Minibinder variants against beta transducin-like protein het-e4s

The target is beta transducin-like protein het-e4s from leotiomyceta, possibly a single domain of it: MYRRALEGYEKAWGPEHTSTLNTVNNLGNLYNNRGKMAEAEAMYRRALEGYEKAWGLEHTSTLNTVNNLGVLYADQGKMAEAEAMYRRALEGKEKAWGQDGRSGSHVSTGVGRV

The starting binder is: SEVEELEEDVQDEKEDVVALKGAIKRNARAGREAANEIAALAKAGKPENVLRIRKFTALLIDIGKRRPNLIQALAEAKEELKELQAELAKARQ

Predicted starting complex, target first:
Amino acid sequence: MYRRALEGYEKAWGPEHTSTLNTVNNLGNLYNNRGKMAEAEAMYRRALEGYEKAWGLEHTSTLNTVNNLGVLYADQGKMAEAEAMYRRALEGKEKAWGQDGRSGSHVSTGVGRV
Amino acid sequence: SEVEELEEDVQDEKEDVVALKGAIKRNARAGREAANEIAALAKAGKPENVLRIRKFTALLIDIGKRRPNLIQALAEAKEELKELQAELAKARQ
């Protein structure tokens, strides 16, 4: 069922179009929610590679997929790989939020981060 | 045939139930392992471990967020399996 939907997007948009990659990531989420860890990992890896090429390493969709992979690695007992994924995600999010926090008047900066 | 289609659906749903039970067990183990890493880093007390503790804490939170979704999915899969088995029994009569 999900392979047929993906085939349709690949035919219409190509395998690396952002709409196709969003479907790949959504299939990863669906497999993950069904406990199909190997299938979820394969989908997230494909989506991540495409997102990095299309949007770069620090885009929100890229970082969300990185987090999803980290949880799957932890579920597989691969804690070193999970840590590496969360290092990437945390550093990317801090870089994005650090830019916002540098204004000094943002409500969330009242907690004294940095 | 209807019986053959139902037999296939029953088998697919059984496989989903098995996969979800396995996923819940692995999720519990992952949570324990992440918590153990945090505890070990905190006990060592090195300043450079602060960032690692933050990373493992974020991971532990996300592991925990996934758990209710898996439990709900298992309950739904078990209910669907029960319904499919009843339909199969009727079709075999």
């Amino acid at each position: 069922m999900y392979r047929r939907a993906l085939e349709g997007y690949e035919k219409a948009w190509g395998p690396e179009h952002t709409s196709t990659l969003n479907t790949v990531n959504n299939l990863g989420n669906l497999y993950n929610n069904r406990g199909k860890m190997a299938e979820a990992e394969a989908m997230y890896r494909r989506a991540l590679e495409g997102y990095e090429k299309a949007w770069g390493l620090e885009h929100t969709s890229t970082l969300n997929t990185v987090n999803n992979l980290g949880v799957l690695y932890a579920d597989q007992g691969k804690m070193a790989e999970a840590e590496a994924m969360y290092r990437r995600a945390l550093e990317g999010k801090e870089k994005a939020w650090g830019q916002d926090g540098r204004s000094g008047s943002h409500v969330s900066t009242g907690v004294g981060r940095v | 045939s209807e019986v053959e289609e139902l037999e296939e659906d029953v088998q697919d749903e059984k496989e989903d139930v098995v996969a979800l039970k396995g996923a819940i067990k692995r999720n519990a183990r992952a949570g324990r392992e992440a918590a153990n890493e945090i505890a070990a880093l905190a006990k060592a007390g090195k300043p450079e471990n602060v960032l690692r503790i933050r990373k493992f804490t974020a991971l532990l939170i996300d592991i925990g967020k996934r758990r209710p979704n898996l439990i709900q999915a298992l309950a739904e899969a078990k209910e669907e399996l029960k319904e499919l088995q009843a339909e199969l029994a009727k079709a075999r009569q």

All structures and binding effects described here are computed predictions, and none has been measured.

Trial 1 is R66->L, on the binder's second helix, where the arginine hydrogen-bonds to target N32, including its backbone, and forms a salt bridge with target D75. The mutation is predicted to be harmful. The variant cannot be placed reliably on the target, plausibly because leucine supplies neither the charge nor the hydrogen bonds.

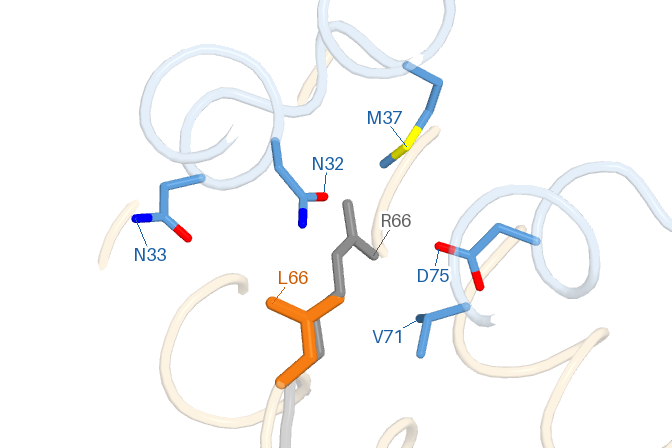
R66->L is laid onto the parent's pose, with the old side chain gray, the new one orange, and target residues including N32 and D75 blue. In every panel, a dashed line is a polar contact in that particular model; the description keeps to bonds found in a majority of the models.

Trial 2 combines L59->V + R66->M. Binder L59, also on the second helix, rests against target V71, A74 and Y86, while R66 holds target N32 and D75. The pair is predicted to bind more weakly than the parent, and its position is uncertain. Valine has less reach and methionine has no charge, so either could be responsible.

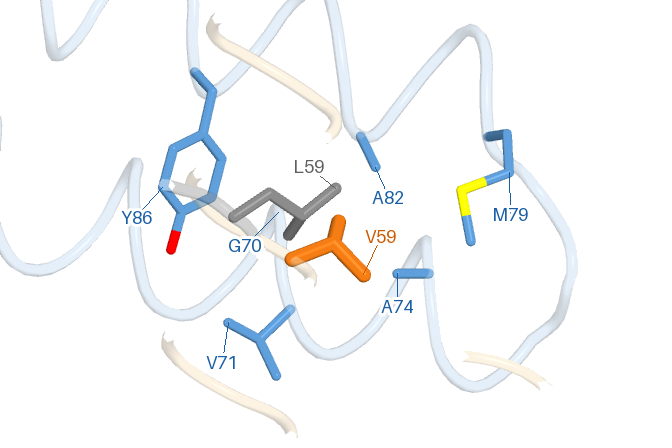
L59->V is overlaid on the parent beside target V71, A74 and Y86.

Trial 3, R29->L + L59->H, changes the same leucine along with a first-helix arginine that hydrogen-bonds to the backbone of target D75. The predicted effect is negative, and no dependable arrangement emerges. Leucine cannot keep that hydrogen bond, and histidine may be too polar for the patch around target V71, but the effects cannot be separated.

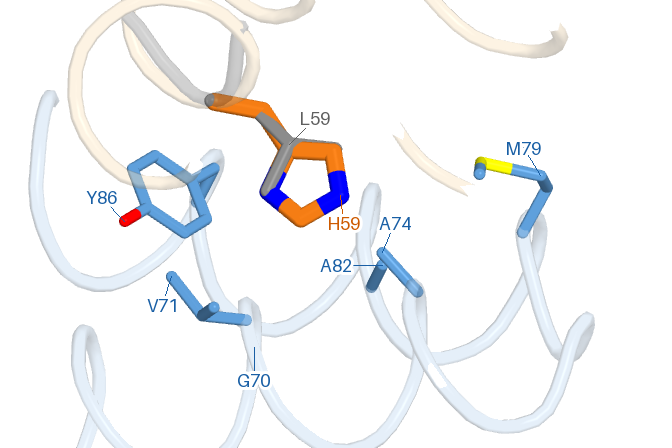
L59->H is shown in the parent's pose near target V71, A74 and Y86.

Trial 4 makes F56->R on the second helix, where the ring lies against target E83. This is predicted to be harmful. Arginine could in principle pair with the glutamate, but there is no trustworthy model of the complex to show it. The ring's broad packing surface may matter more than an opposite charge.

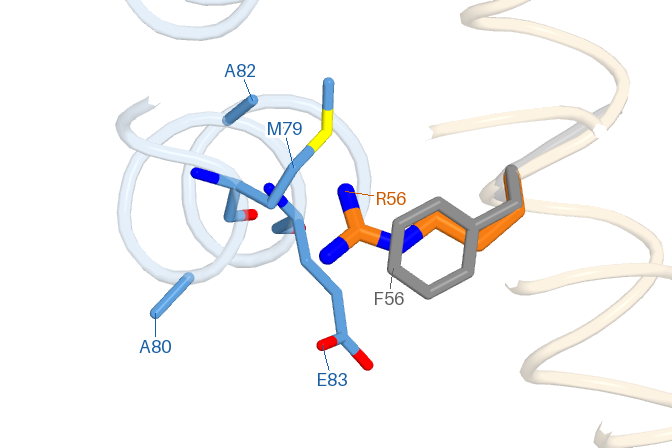
F56->R is superimposed on the parent near target M79 and E83.

Trial 5, L59->D, replaces only the leucine that sits against target V71, A74 and Y86. The variant is predicted to bind more weakly. Its contacts are unresolved, but burying a carboxylate against a largely nonpolar patch is likely to be costly.

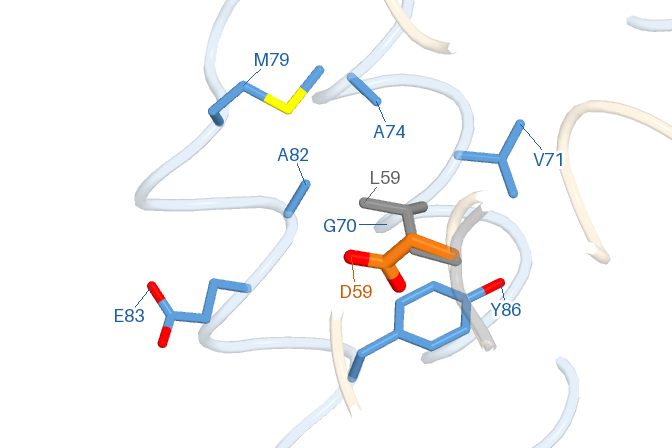
L59->D is laid onto the parent's pose among target V71, A74 and Y86.

In trial 6, R66->N puts a small amide in place of the arginine that reaches target N32 and D75. The predicted effect is negative, with no clear binding orientation. Asparagine can form hydrogen bonds but is short and neutral, which suggests that polarity alone is insufficient here.

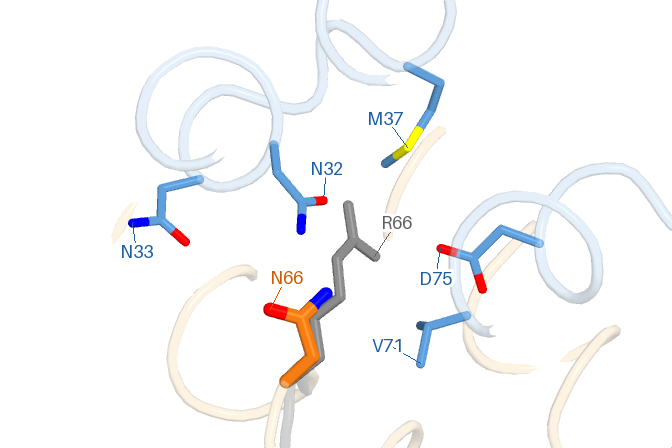
R66->N is overlaid on the parent beside target N32 and D75.

Trial 7 is A19->T + F56->V. Binder A19, on the first helix, only grazes target R34 and G35, while F56 leans on target E83. Together the mutations are predicted to be harmful, and the binder's placement becomes doubtful. Loss of the ring would fit trial 4, though the threonine may contribute.

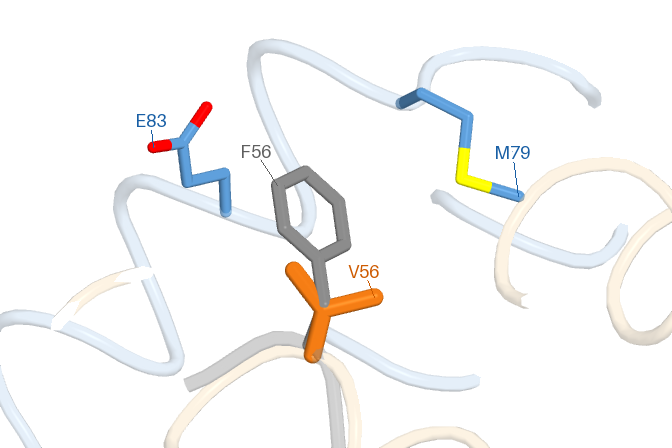
F56->V appears in the parent's pose with target M79 and E83.

Trial 8 makes L20->I on the first helix, where leucine packs against target R34. The variant is predicted to bind more weakly. Isoleucine branches closer to the backbone and may fit less well, but without a reliable structure the contacts offer no explanation.

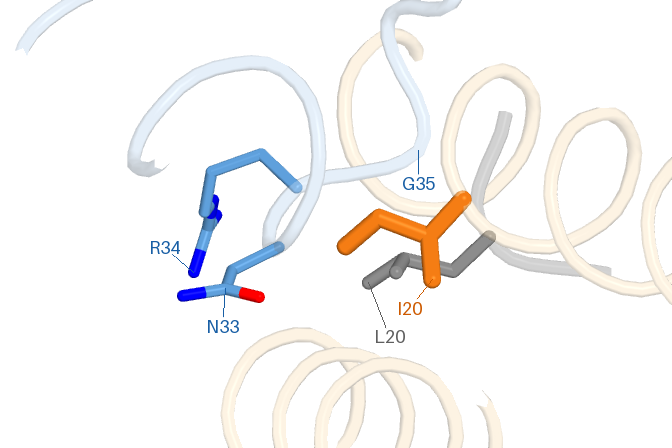
L20->I is superimposed on the parent near target N33, R34 and G35.

Trial 9, R66->Y, substitutes an aromatic ring for the arginine bonded to target N32 and D75. It is predicted to be harmful, and the complex is again poorly defined. Like the other replacements at this position, tyrosine cannot form the salt bridge, a likely common cause.

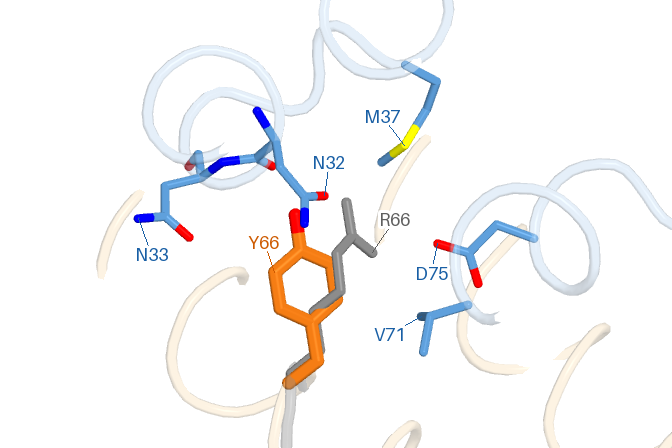
R66->Y is laid onto the parent's pose beside target N32 and D75.

Trial 10, A30->G, removes a first-helix methyl group that touches target A74. The predicted effect is negative, so the starting design remains the parent. The new contacts cannot be assigned, but glycine may both leave a gap and loosen the helix.

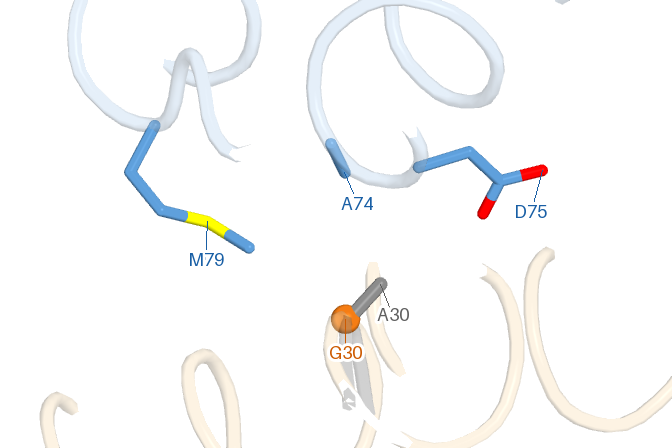
A30->G is overlaid on the parent near target A74, D75 and M79.

Trial 11 makes K55->I on the second helix. The lysine lies against target R87 and L90, with its positive charge near that of R87. The variant is predicted to bind far more tightly and becomes the parent. Isoleucine packs against target E83, Y86 and R87, so the gain probably comes from relieving charge repulsion while providing a well-fitting nonpolar surface.

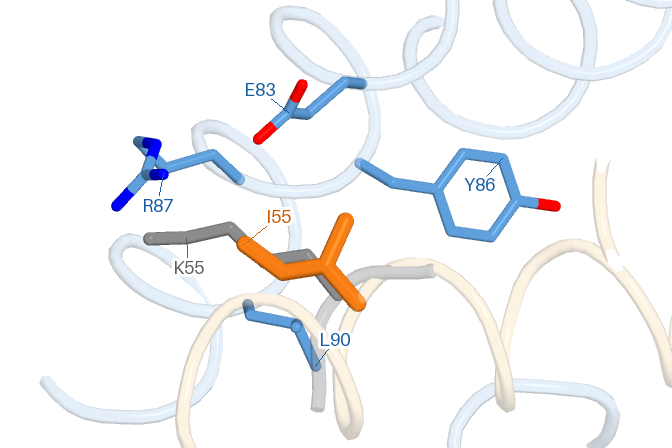
K55->I is shown with target E83, Y86, R87 and L90.

Trial 12, A23->L, enlarges a first-helix alanine that just brushes target G35 and M37. The mutation is predicted to be harmless but no improvement, and it is not kept. Leucine reaches target D75 and binder R66 gains a hydrogen bond to target N33, while binder R26 loses its packing against target M37. These changes may cancel.

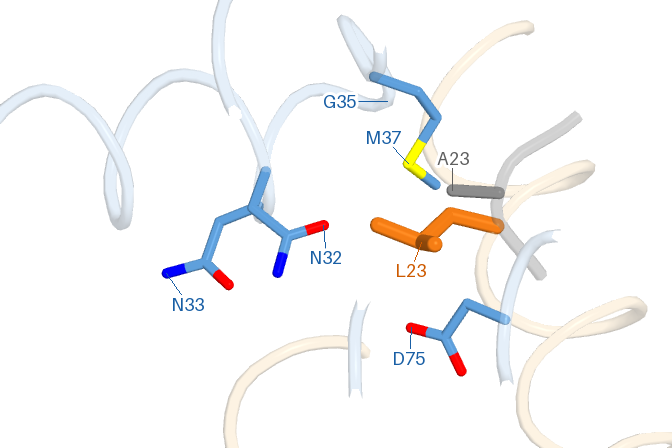
A23->L appears beside target G35, M37 and D75.

Trial 13 is N27->D, at a first-helix position in marginal contact with target D75. Predicted binding is about the same, and the parent stays. The aspartate puts a like charge near D75, while binder D16 loses its salt bridge to target K36 and binder R66 its packing against target N32. The contacts do not explain why this costs so little.

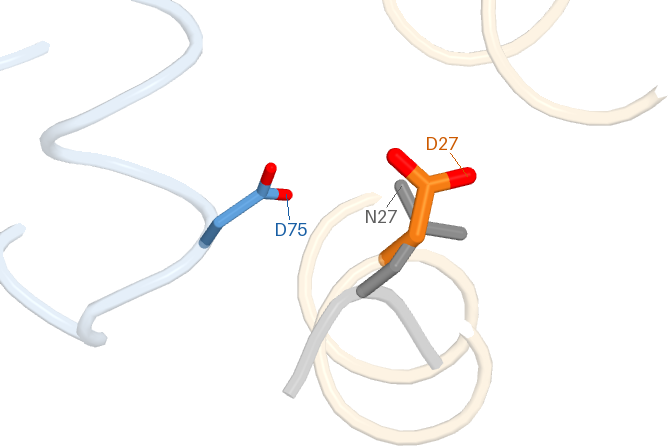
N27->D is shown next to target D75.

Trial 14 combines I55->W + D62->R on the second helix. The isoleucine contacts target E83, Y86 and R87, and the aspartate both packs against and hydrogen-bonds to Y86. The predicted effect is strongly negative. Tryptophan keeps the isoleucine's partners and adds target L90, while arginine touches target N67, V71 and Y86 and hydrogen-bonds to N68. Losing the hydrogen bond to Y86, or accommodating the bulkier side chains, may outweigh the added contact.

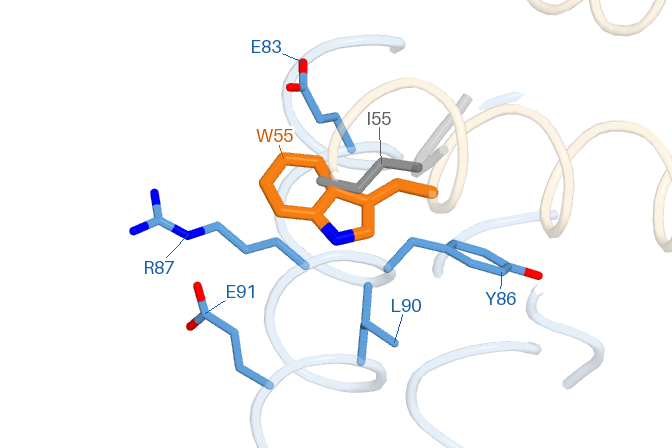
I55->W is drawn among target E83, Y86, R87 and L90.

Trial 15, A23->G + D62->Q, changes the alanine near target G35 and M37 and the aspartate bonded to target Y86. This pair is predicted to bind much more weakly. Glycine makes no lasting contact, glutamine rests on target V71 instead of Y86, and binder L51 picks up target L90. Both variants that replace D62 lose its hydrogen bond and fare badly, which points to that bond, although neither isolates it and glycine could also weaken the first helix.

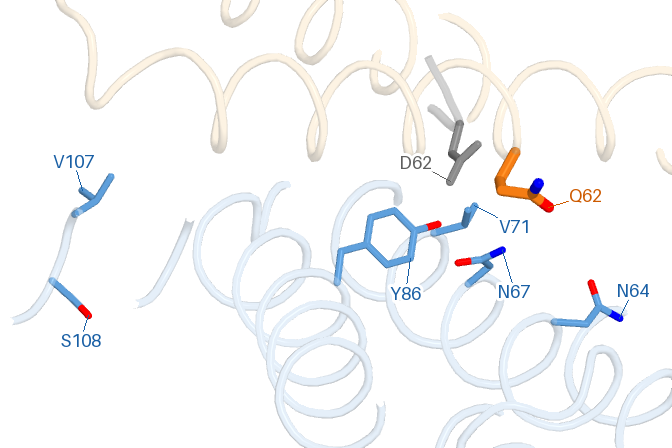
D62->Q is shown with target N67, V71 and Y86.

Trial 16 is A58->E + A73->E, both on the second helix. Binder A58 sits against target Y86, and A73 scarcely reaches target N33. The combination is predicted to be helpful and becomes the parent. E58 keeps the Y86 contact and forms a salt bridge with target K93, while E73 hydrogen-bonds to target N33 and pairs with target R34. Nearby, binder A19 settles against R34, binder A23 against N33, and binder R66 trades its packing and backbone bond with target N32 for a hydrogen bond to N33. The bridge from binder D16 to target K36 is lost. Matching the target's positive charges probably helps, but neither glutamate can be credited alone.

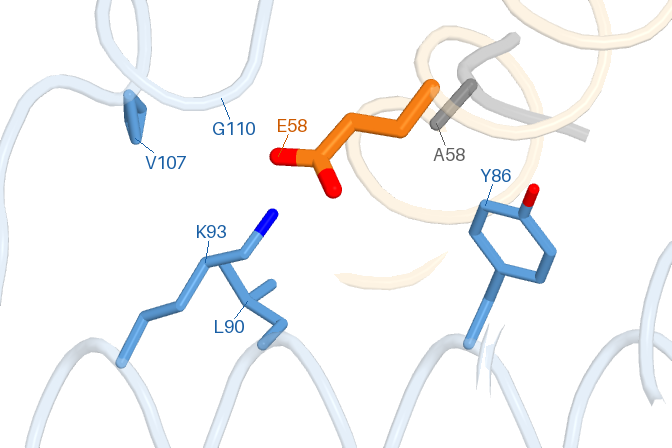
A58->E appears beside target Y86, L90 and K93.

Trial 17, E58->W, replaces the glutamate that touches target Y86 and pairs with K93. The predicted effect is neutral, and the glutamate is retained. Tryptophan spreads across target N67, Y86, A89, L90 and K93. Its packing may compensate for the lost salt bridge, or position 58 may contribute little either way.

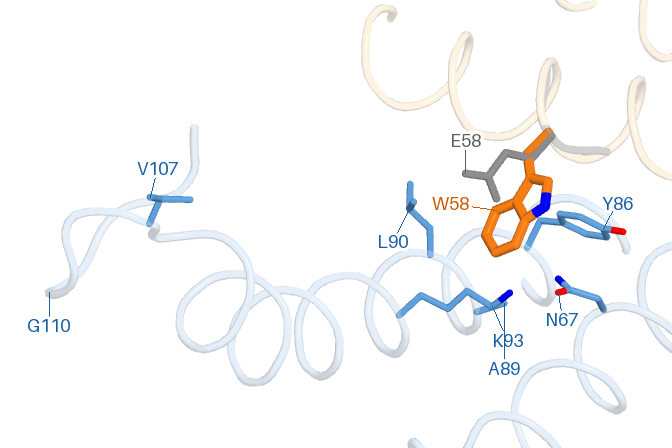
E58->W is drawn with target N67, Y86, A89, L90 and K93.

The best design overall, from trial 16, carries K55->I + A58->E + A73->E and is predicted to bind far more tightly than the start: SEVEELEEDVQDEKEDVVALKGAIKRNARAGREAANEIAALAKAGKPENVLRIRIFTELLIDIGKRRPNLIQELAEAKEELKELQAELAKARQ

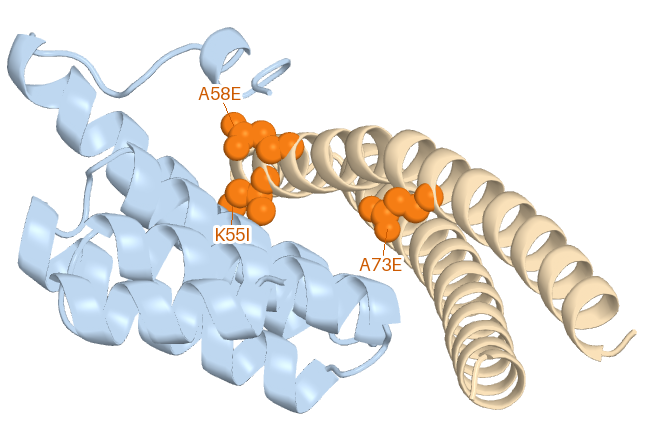
The final complex is shown with the target pale blue, the binder pale orange, and the side chains from K55->I + A58->E + A73->E as orange spheres.

Against this target, the predictions favor a nonpolar center on the binder's second helix, flanked by matched polar groups. Binder L59 covers target V71, A74 and Y86, binder F56 lies on target M79 and E83, and binder I55 fits beside target Y86 and R87, giving the largest predicted gain when it replaces lysine. On the first helix, leucine at 20 and alanine at 30 are preferred even to their close relatives isoleucine and glycine.

Around that center, the predictions favor arginine at 66 for target D75 and the neighboring asparagines, and probably aspartate at 62 for target Y86. Glutamates at 58 and 73, facing target K93 and R34, are favored as a pair, although tryptophan serves about as well at 58. Leucine at 23 and aspartate at 27 are tolerated without benefit. The changes to avoid are a positive charge at 55 beside target R87, a carboxylate at 59, loss of the ring at 56, and neutral replacements at 66. A larger side chain that touches more of the target does not by itself improve predicted binding.